# A minibinder against a Peptidase C51 domain-containing protein

The target was a Peptidase C51 domain-containing protein from an unclassified *Mesorhizobium*; the sequence used may be one domain of it.

Target sequence: MYMDGEEGPEWLWCAGFSFFILYQASYLLKQKAPMKSAVGVDTVVDRAKAAGNFLSEKDAKTTAGKARIRPGSFFLVRANPSHWSHMGIVSDAGDTTFNTCEGNSNDNGSSNGYEALERVRNYAGKDFVVWS

Starting binder, 80 residues: DKMDKFLKVIKKNSKYAEEFAKVNFELLQPYESGNPDPDLLMKAIGVLSKSMIKFAKGNKKSSKAFKEMVKLFFELIEEQ

Predicted complex (target, then binder):
């Protein structure tokens, strides 16, 4: 695509992938998407907190909180207490790990773009957006 | 609407259209009664994300086409 610029906010592929799927699913079900797309993960966190959809790592480790992490929830990778660096979609939540579908930003190698892949991740350093 | 514009722009990309229709027909058709809910949305997100990754991993053309369609989709949304 010709519009890759340093002239505006950098578009994060991880957010793009997640919201693309959210919008496609919402379209298929003929309903409004539950969150407006954002170009950065910190904005997603702000919107989730404002809507009451944010689930912290601490709460995610409780029985009640973990039950809210259903397939289709977003996960958020926390870089520090005020900044989130990555996000994706939870495909299955286990006791100590969860499976993901995610778009991975890759500064080191892909001259042609970004990957879409499945991963297994632990709960450390993760927060969530839950759709109840 | 923006989705209709998106679909018109990519309609020649038959592989994406086939996967999207497959998800709609095979996995979500029982929910076409006009009563969608949040639980159905979460299921649809899960199924669709796995289906689209399967599409993107199928070969280099599919992976590249998928990424380009996602970028085009967001460009169309931002123009509105």
């Amino acid at each position: 695509m010709y519009m890759d610029g340093e002239e505006g906010p950098e578009w994060l592929w991880c957010a793009g992938f997640s919201f693309f799927i959210l919008y496609q699913a919402s379209y298929l079900l003929k309903q409004k998407a539950p969150m407006k797309s954002a170009v950065g993960v910190d904005t997603v966190v702000d919107r989730a907190k404002a809507a009451g959809n944010f689930l912290s790592e601490k709460d995610a480790k409780t029985t009640a909180g973990k039950a809210r992490i259903r397939p289709g929830s977003f996960f958020l990778v926390r870089a520090n207490p005020s900044h989130w660096s990555h996000m994706g979609i939870v495909s299955d939540a286990g006791d100590t790990t969860f499976n993901t579908c995610e778009g991975n930003s890759n500064d080191n190698g892909s001259s042609n773009g970004y990957e879409a892949l499945e991963r297994v991740r632990n709960y450390a350093g993760k927060d969530f957006v839950v759709w109840s | 609407d923006k989705m209709d514009k998106f679909l018109k722009v990519i309609k020649k990309n038959s592989k994406y259209a086939e996967e999207f229709a497959k998800v709609n027909f095979e996995l979500l058709q029982p929910y076409e009664s006009g009563n969608p809910d949040p639980d159905l949305l979460m299921k649809a997100i899960g199924v669709l994300s796995k289906s689209m990754i399967k599409f993107a991993k199928g070969n280099k053309k599919s992976s590249k086409a998928f990424k380009e369609m996602v970028k085009l989709f967001f460009e169309l949304i931002e123009e509105q």

Structures and outcomes alike were computed: they express predicted interface quality, and no experiment stands behind them.

## Helices 1 and 4 of the binder

Round 1 tested F6V, which was predicted to be damaging. Position 6 lies on the binder's helix 1, where F6 had packed on the target's F20. V6 kept no lasting contact with the target, and a new contact between the binder's A44 and the target's A25 did not make up for it. Valine is smaller and has no aromatic ring, so it probably could not fill the same space. The starting design stayed the best so far.

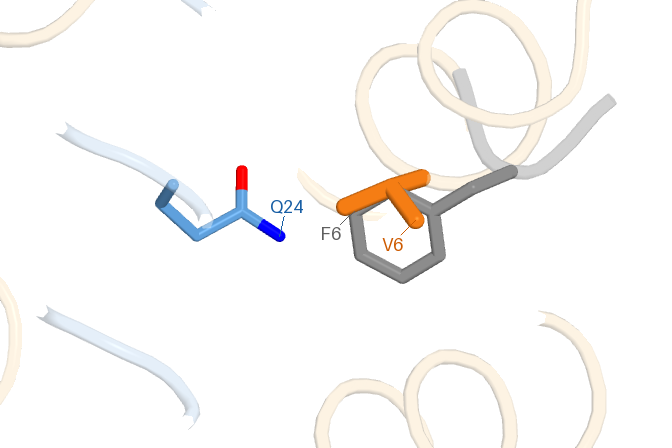
Close-up of F6V, with the old side chain in gray, the new one in orange and the target's Q24 in blue; the old binder is laid onto the new pose. Only one of the repeated predictions is pictured each time, with dashes for its possible hydrogen bonds; the text goes by what most predictions agree on, which may be fewer bonds.

Round 2 returned to the starting design and tested F74Y, on helix 4. This substitution, too, was predicted to be damaging. F74 had packed on the target's W11, G16, F19, F20 and S37. Y74 formed hydrogen bonds to the backbone of G16 and F20 and packed on F20 and Y23, but its other packing was lost. Nearby, the binder's F66 let go of F17 and K67 of W13. The likeliest reason is that the added hydroxyl, being polar, suited these largely greasy surroundings poorly.

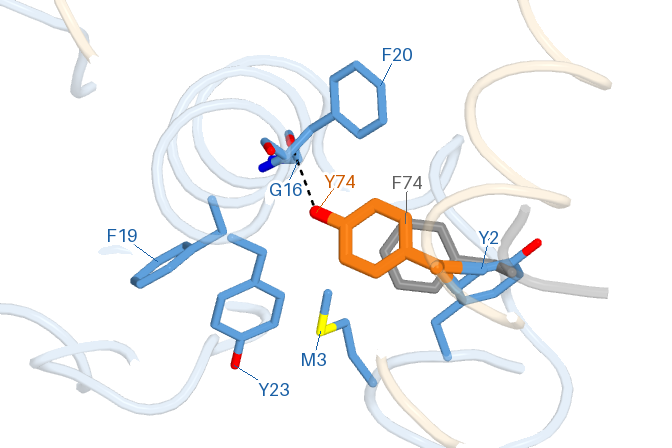
Close-up of F74Y with the target's Y2, M3, G16, F19, F20 and Y23; the old binder is laid onto the new pose.

Round 3 tested L7W, again on the starting design, and the substitution was predicted to be advantageous. L7, on helix 1, had made no lasting contact with the target. W7 packed on the target's Q24 and Y27 and hydrogen-bonded to Q24. Its neighbors M3 and D4 also gained packing, on Y23 and Y27 respectively. Tryptophan suits this spot plausibly because it pairs a large aromatic surface with a polar NH group. L7W was carried forward as the new best design.

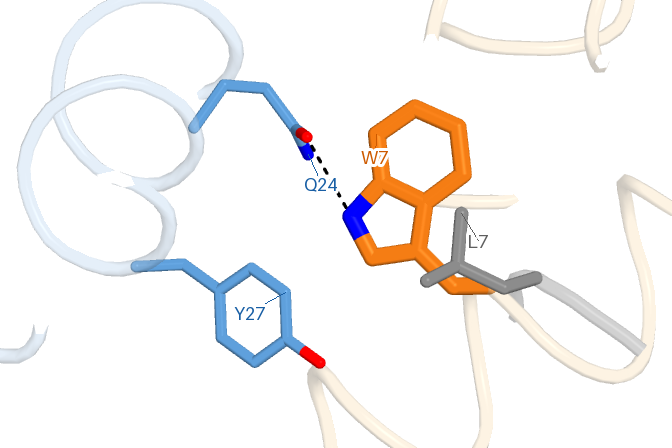
Close-up of L7W with the target's Q24 and Y27.

## The loop between helices 2 and 3, and helix 1

Round 4 combined P30A, E32L, N35L and P38E, a set predicted to be damaging. E32, in the loop, had formed a salt bridge with the target's K30, and L32 lost it. The other positions had offered little: P30 had no lasting contact, N35 only grazed Q31, and P38 only grazed W131 and S132. W7 also lost its hydrogen bond to Q24. Leucine carries no charge to pair with a lysine, which may explain part of the result, but the substitutions were not separated. The L7W design remained the best so far.

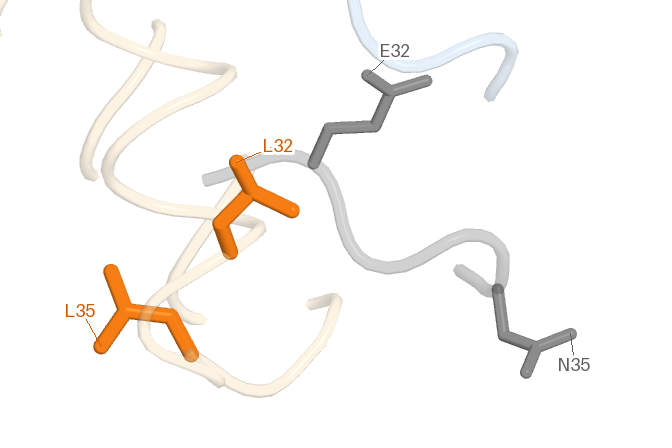
Close-up of E32L and N35L, with no target residue close enough to be drawn; the old binder is laid onto the new pose.

Round 5 tested W7F, and it was predicted to be damaging. F7 still packed on the target's Y27 but lost both the packing on Q24 and the hydrogen bond to it. Phenylalanine is aromatic but has no polar group, so it could not replace that bond, a probable reason for the decline. W7 was kept.

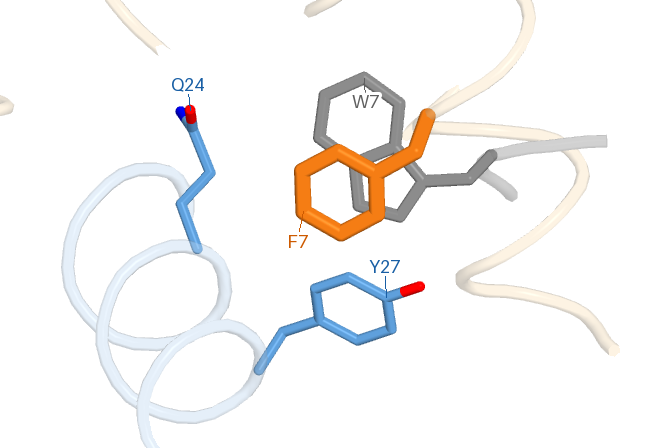
Close-up of W7F with the target's Q24 and Y27.

## The middle of helices 3 and 4

Round 6 tested K67R, on helix 4, which was predicted to be tolerated, with no real change in either direction. K67 had packed on the target's Y114. R67 kept that contact and added packing and a hydrogen bond to N112. Both side chains are long and positively charged, which probably explains why they were nearly interchangeable. The best design so far was left unchanged, with K67 in place.

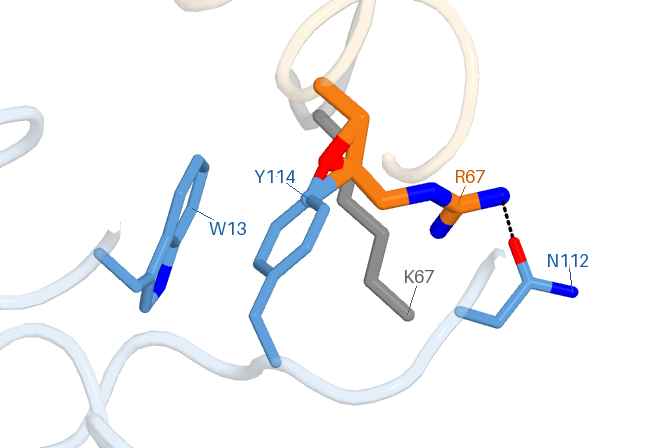
Close-up of K67R with the target's W13, N112 and Y114.

Round 7 tested I53P, and the prediction was strongly damaging. I53 sits within helix 3 and had packed on the target's F17, C101, A116, L117 and E118. With P53, the model no longer settled on a trustworthy placement, so the new contacts cannot be read. Proline disrupts helices, and that is the likely cause. I53 stayed.

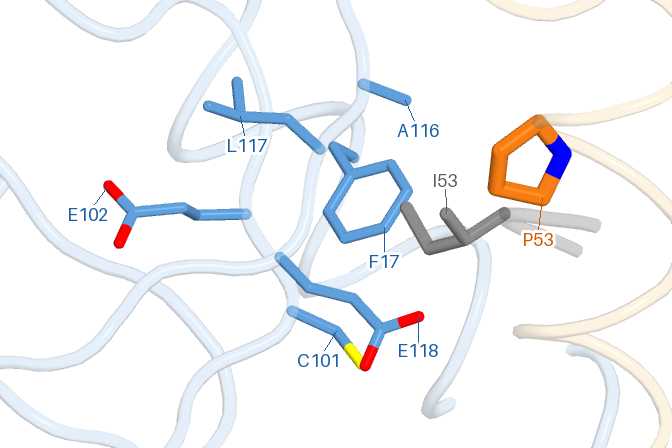
Close-up of I53P with the target's F17, C101, E102, A116, L117 and E118; the variant is laid onto the earlier design's pose.

Round 8 tested A56F, one helical turn further along helix 3, and it was predicted to be severely damaging. A56 had only brushed the target's A116, whereas F56 packed on W13, E115 and A116. Elsewhere, M3 lost Y23, D4 lost Y27 and P36 lost Q31. Phenylalanine is far bulkier than alanine, so it may have gained its own contacts by disturbing the fit around it. A56 was retained.

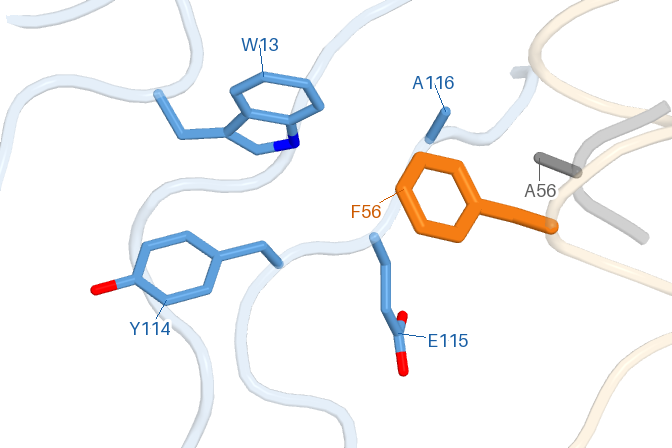
Close-up of A56F with the target's W13, Y114, E115 and A116.

## Contacts spread across the helices

Round 9 combined F25K, P36S, L41F and M69F, which together were predicted to be damaging. F25 on helix 2 lost its packing on the target's L28, P36 in the loop lost Q31, and M69 on helix 4 lost F20. F41, on helix 3, kept A25, L29 and P34, gave up Q31 and gained L22 and S26. Replacing greasy F25 with a charged lysine is a plausible source of harm, though the round did not isolate it. The best design so far did not change.

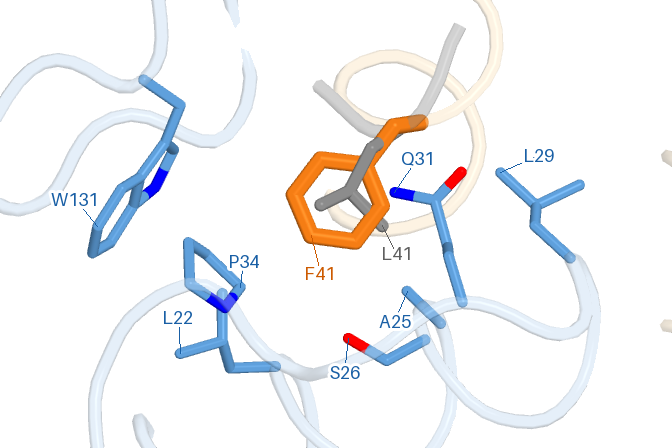
Close-up of L41F with the target's L22, A25, S26, L29, Q31, P34 and W131.

Round 10 combined P36S, L41F, L48E and E78K, and the set was predicted to be tolerated, leaving the design about level. F41 packed on the target's L22, A25, S26, L29, Q31 and P34. E48, on helix 3, kept I21 and Q24 but lost A25. K78, near the end of helix 4, gave up a hydrogen bond to S37 and packing on V39, and packed on P9 instead. The broader packing of the larger F41 may have offset losses elsewhere. P36S and L41F were also in round 9, so that round's harm probably depended on F25K, M69F or the combination. None of these substitutions was carried forward.

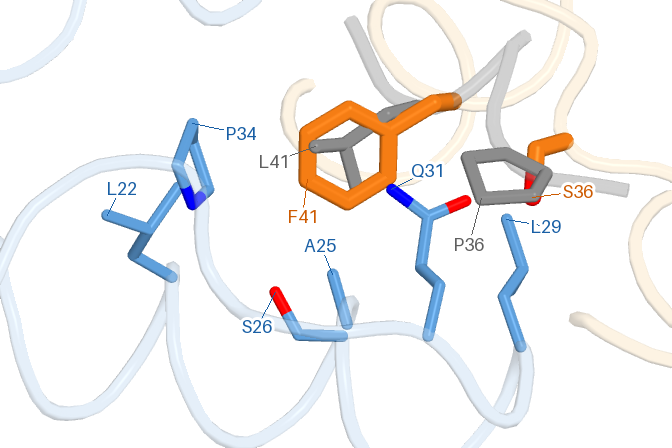
Close-up of L41F and P36S with the target's L22, A25, S26, L29, Q31 and P34.

Round 11 combined E32D, S49Q, F73Y and E78M, predicted to be severely damaging as a set. Before the change, E32 paired with the target's K30, S49 on helix 3 packed on I21, I89 and C101, F73 on helix 4 packed on F19, F20 and Y23, and E78 contacted S37 and V39. Afterwards the binder had no reliable placement, so the contacts cannot show which substitution mattered. One possibility is that glutamine was too large for the place of serine. All four original residues were kept.

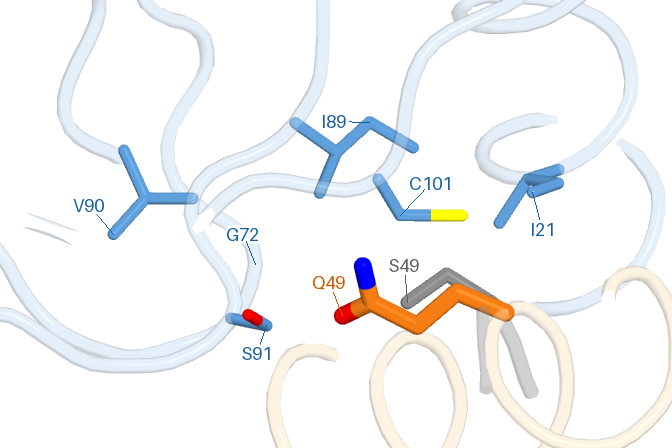
Close-up of S49Q with the target's I21, G72, I89, V90, S91 and C101.

Round 12 combined M3L, M42L, F74Q and E78K, another set predicted to be strongly damaging. M3 had packed on the target's Y23 and Y27, M42 on R70 and W131, and F74 on L12 and G16, while E78 had reached S37 and V39. Again the model gave no dependable pose. Swapping aromatic F74 for polar glutamine may have weakened a greasy contact, but the blame cannot be assigned. The L7W design still stood.

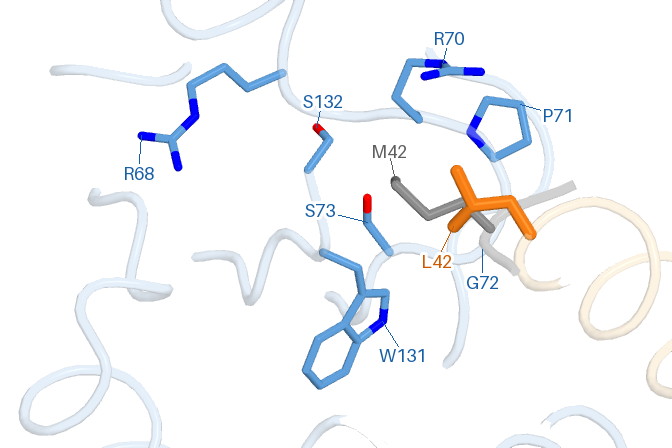
Close-up of M42L with the target's R68, R70, P71, G72, S73, W131 and S132.

Round 13 combined M3L, E19K, P36S and F74Q, and it was likewise predicted to be severely damaging. E19, on helix 2, had made no lasting contact with the target, and P36 had packed on Q31. M3L and F74Q were shared with round 12, and once more no credible placement emerged. The recurrence makes loss of the aromatic ring at position 74 a reasonable suspect, although M3L was present both times. The best design so far was unaltered.

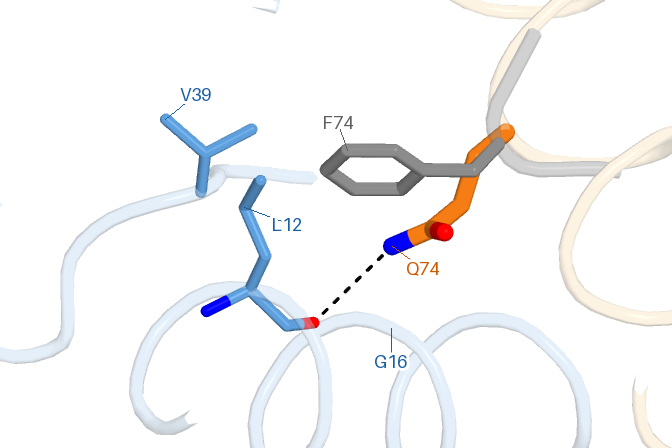
Close-up of F74Q with the target's L12, G16 and V39.

Round 14 combined F6H, F25Y, E32P and D37E, which were predicted to be strongly damaging together. H6 exchanged packing on the target's F20 for a hydrogen bond to Q24. Y25 lost L28, P32 lost the salt bridge with K30, and E37 lost the hydrogen bond that the backbone of D37 had made to Q31. W7 also lost its hydrogen bond to Q24. Proline cannot supply the negative charge that had faced K30, which probably contributed, but no single cause was isolated. Nothing was carried forward.

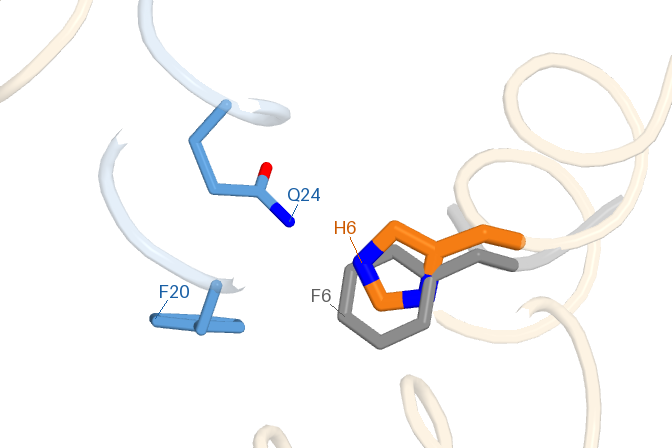
Close-up of F6H with the target's F20 and Q24.

Round 15 tested E78K alone, which was predicted to be tolerated, with essentially no change. K78 lost the hydrogen bond to the target's S37 and the packing on V39, and only skimmed M1. Meanwhile, K67 gained packing on N112 and F74 on W13, which may have balanced the loss. This result also makes E78K an unlikely sole cause of the failure in round 12. E78 was retained.

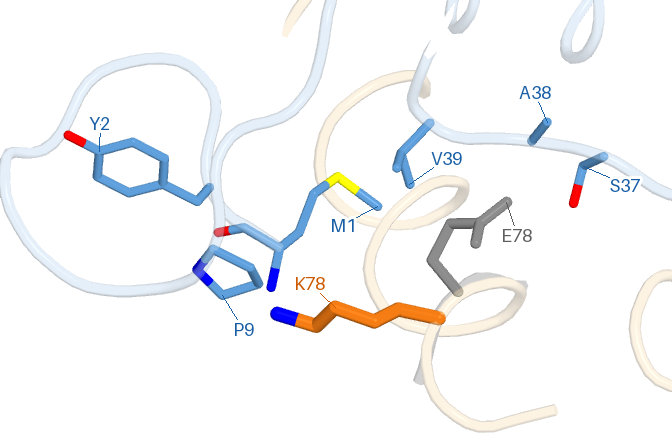
Close-up of E78K with the target's M1, Y2, P9, S37, A38 and V39.

## Helix 3 and the charged contacts

Round 16 combined L48E, S49A, I53V and K67R, and the set was predicted to be advantageous. E48 kept packing on the target's I21 and Q24 and added a hydrogen bond to Q24. A49 kept I89 and C101 but lost I21. V53 held on to C101, A116, L117 and E118 while losing F17, and R67 hydrogen-bonded to the backbone of N112 and packed on Y114. The polar E48 probably suited polar Q24, but the gain cannot be credited to one substitution. K67R had been neutral alone. All four were carried forward, giving a new best design.

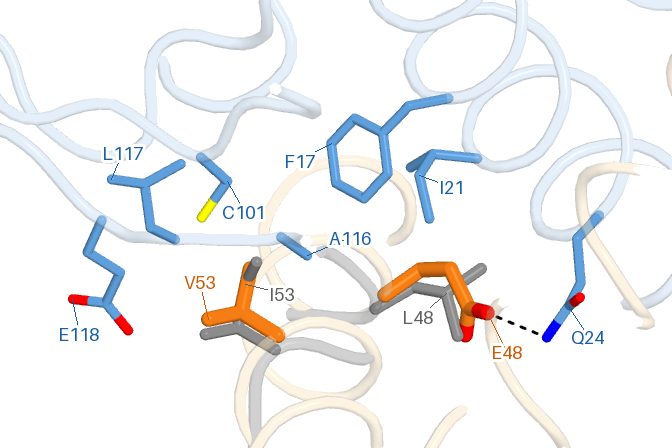
Close-up of I53V and L48E with the target's F17, I21, Q24, C101, A116, L117 and E118.

Round 17 combined E32P, D39S, E48H and F66Y on that design, and the set was predicted to be severely damaging. P32 and S39 lost salt bridges with the target's K30 and R70. H48 kept its packing but not its hydrogen bond to Q24. Y66, on helix 4, lost W13, kept F17 and A116, and gained E115. Removing two negative charges that faced positive residues is the plainest likely reason, though the four were not tested apart. The round 16 design was kept.

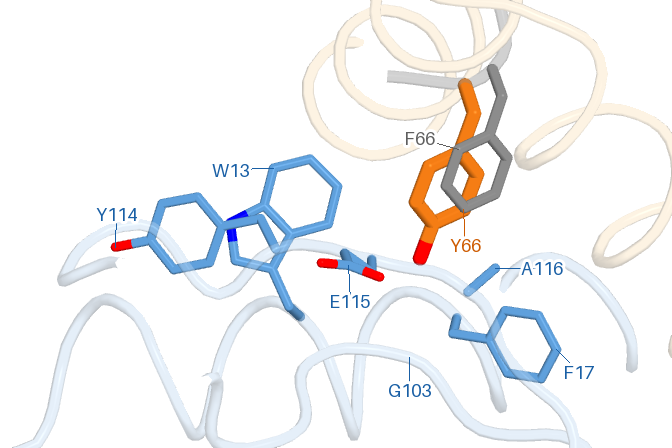
Close-up of F66Y with the target's W13, F17, G103, Y114, E115 and A116.

## The final design

The best design overall was the one from round 16, carrying L7W, L48E, S49A, I53V and K67R. It was predicted to be far better than the starting design, with a confidently modelled interface.

Final binder: DKMDKFWKVIKKNSKYAEEFAKVNFELLQPYESGNPDPDLLMKAIGVEAKSMVKFAKGNKKSSKAFREMVKLFFELIEEQ

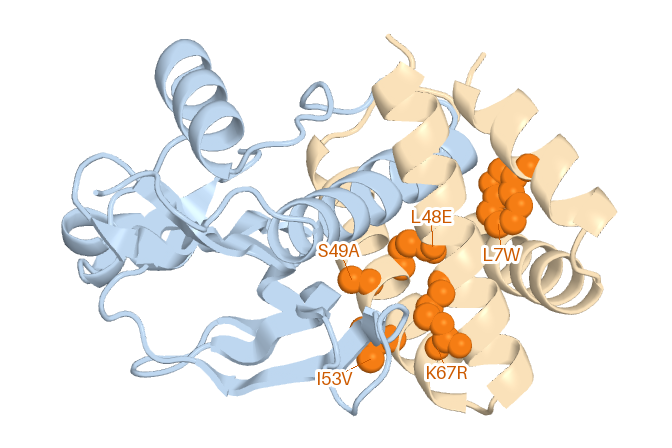
The whole final complex, with the target in pale blue, the binder in pale orange and the side chains that differ from the start as orange spheres.

## What this target wants from a binder

The predictions favor a largely greasy, aromatic surface against the target's helical stretch from W13 to L29. On helix 1, position 6 favored phenylalanine over valine, and position 7 favored tryptophan, which can both pack and hydrogen-bond to Q24, over leucine or phenylalanine. On helix 4, position 74 favored phenylalanine over tyrosine; glutamine there appeared only in failing combinations. F66 and F73 also packed on this surface, but their tyrosine variants were tested only alongside other changes.

Helix 3 asks for careful sizing. The predictions favor keeping alanine at position 56, avoiding proline at 53, where isoleucine and valine both served, and keeping position 49 small, although glutamine there was never tested alone. Position 48 accepted glutamate within combinations, close to Q24.

Around the edge, charge seems to matter. Negative E32 and D39 faced K30 and R70, and every set that altered either one fared worse, though always with other changes present. A long positive side chain suits position 67, whether lysine or arginine. Position 78 is more forgiving, since E78K alone changed little. More contacts did not always mean a better prediction: A56F gained packing and still fared far worse.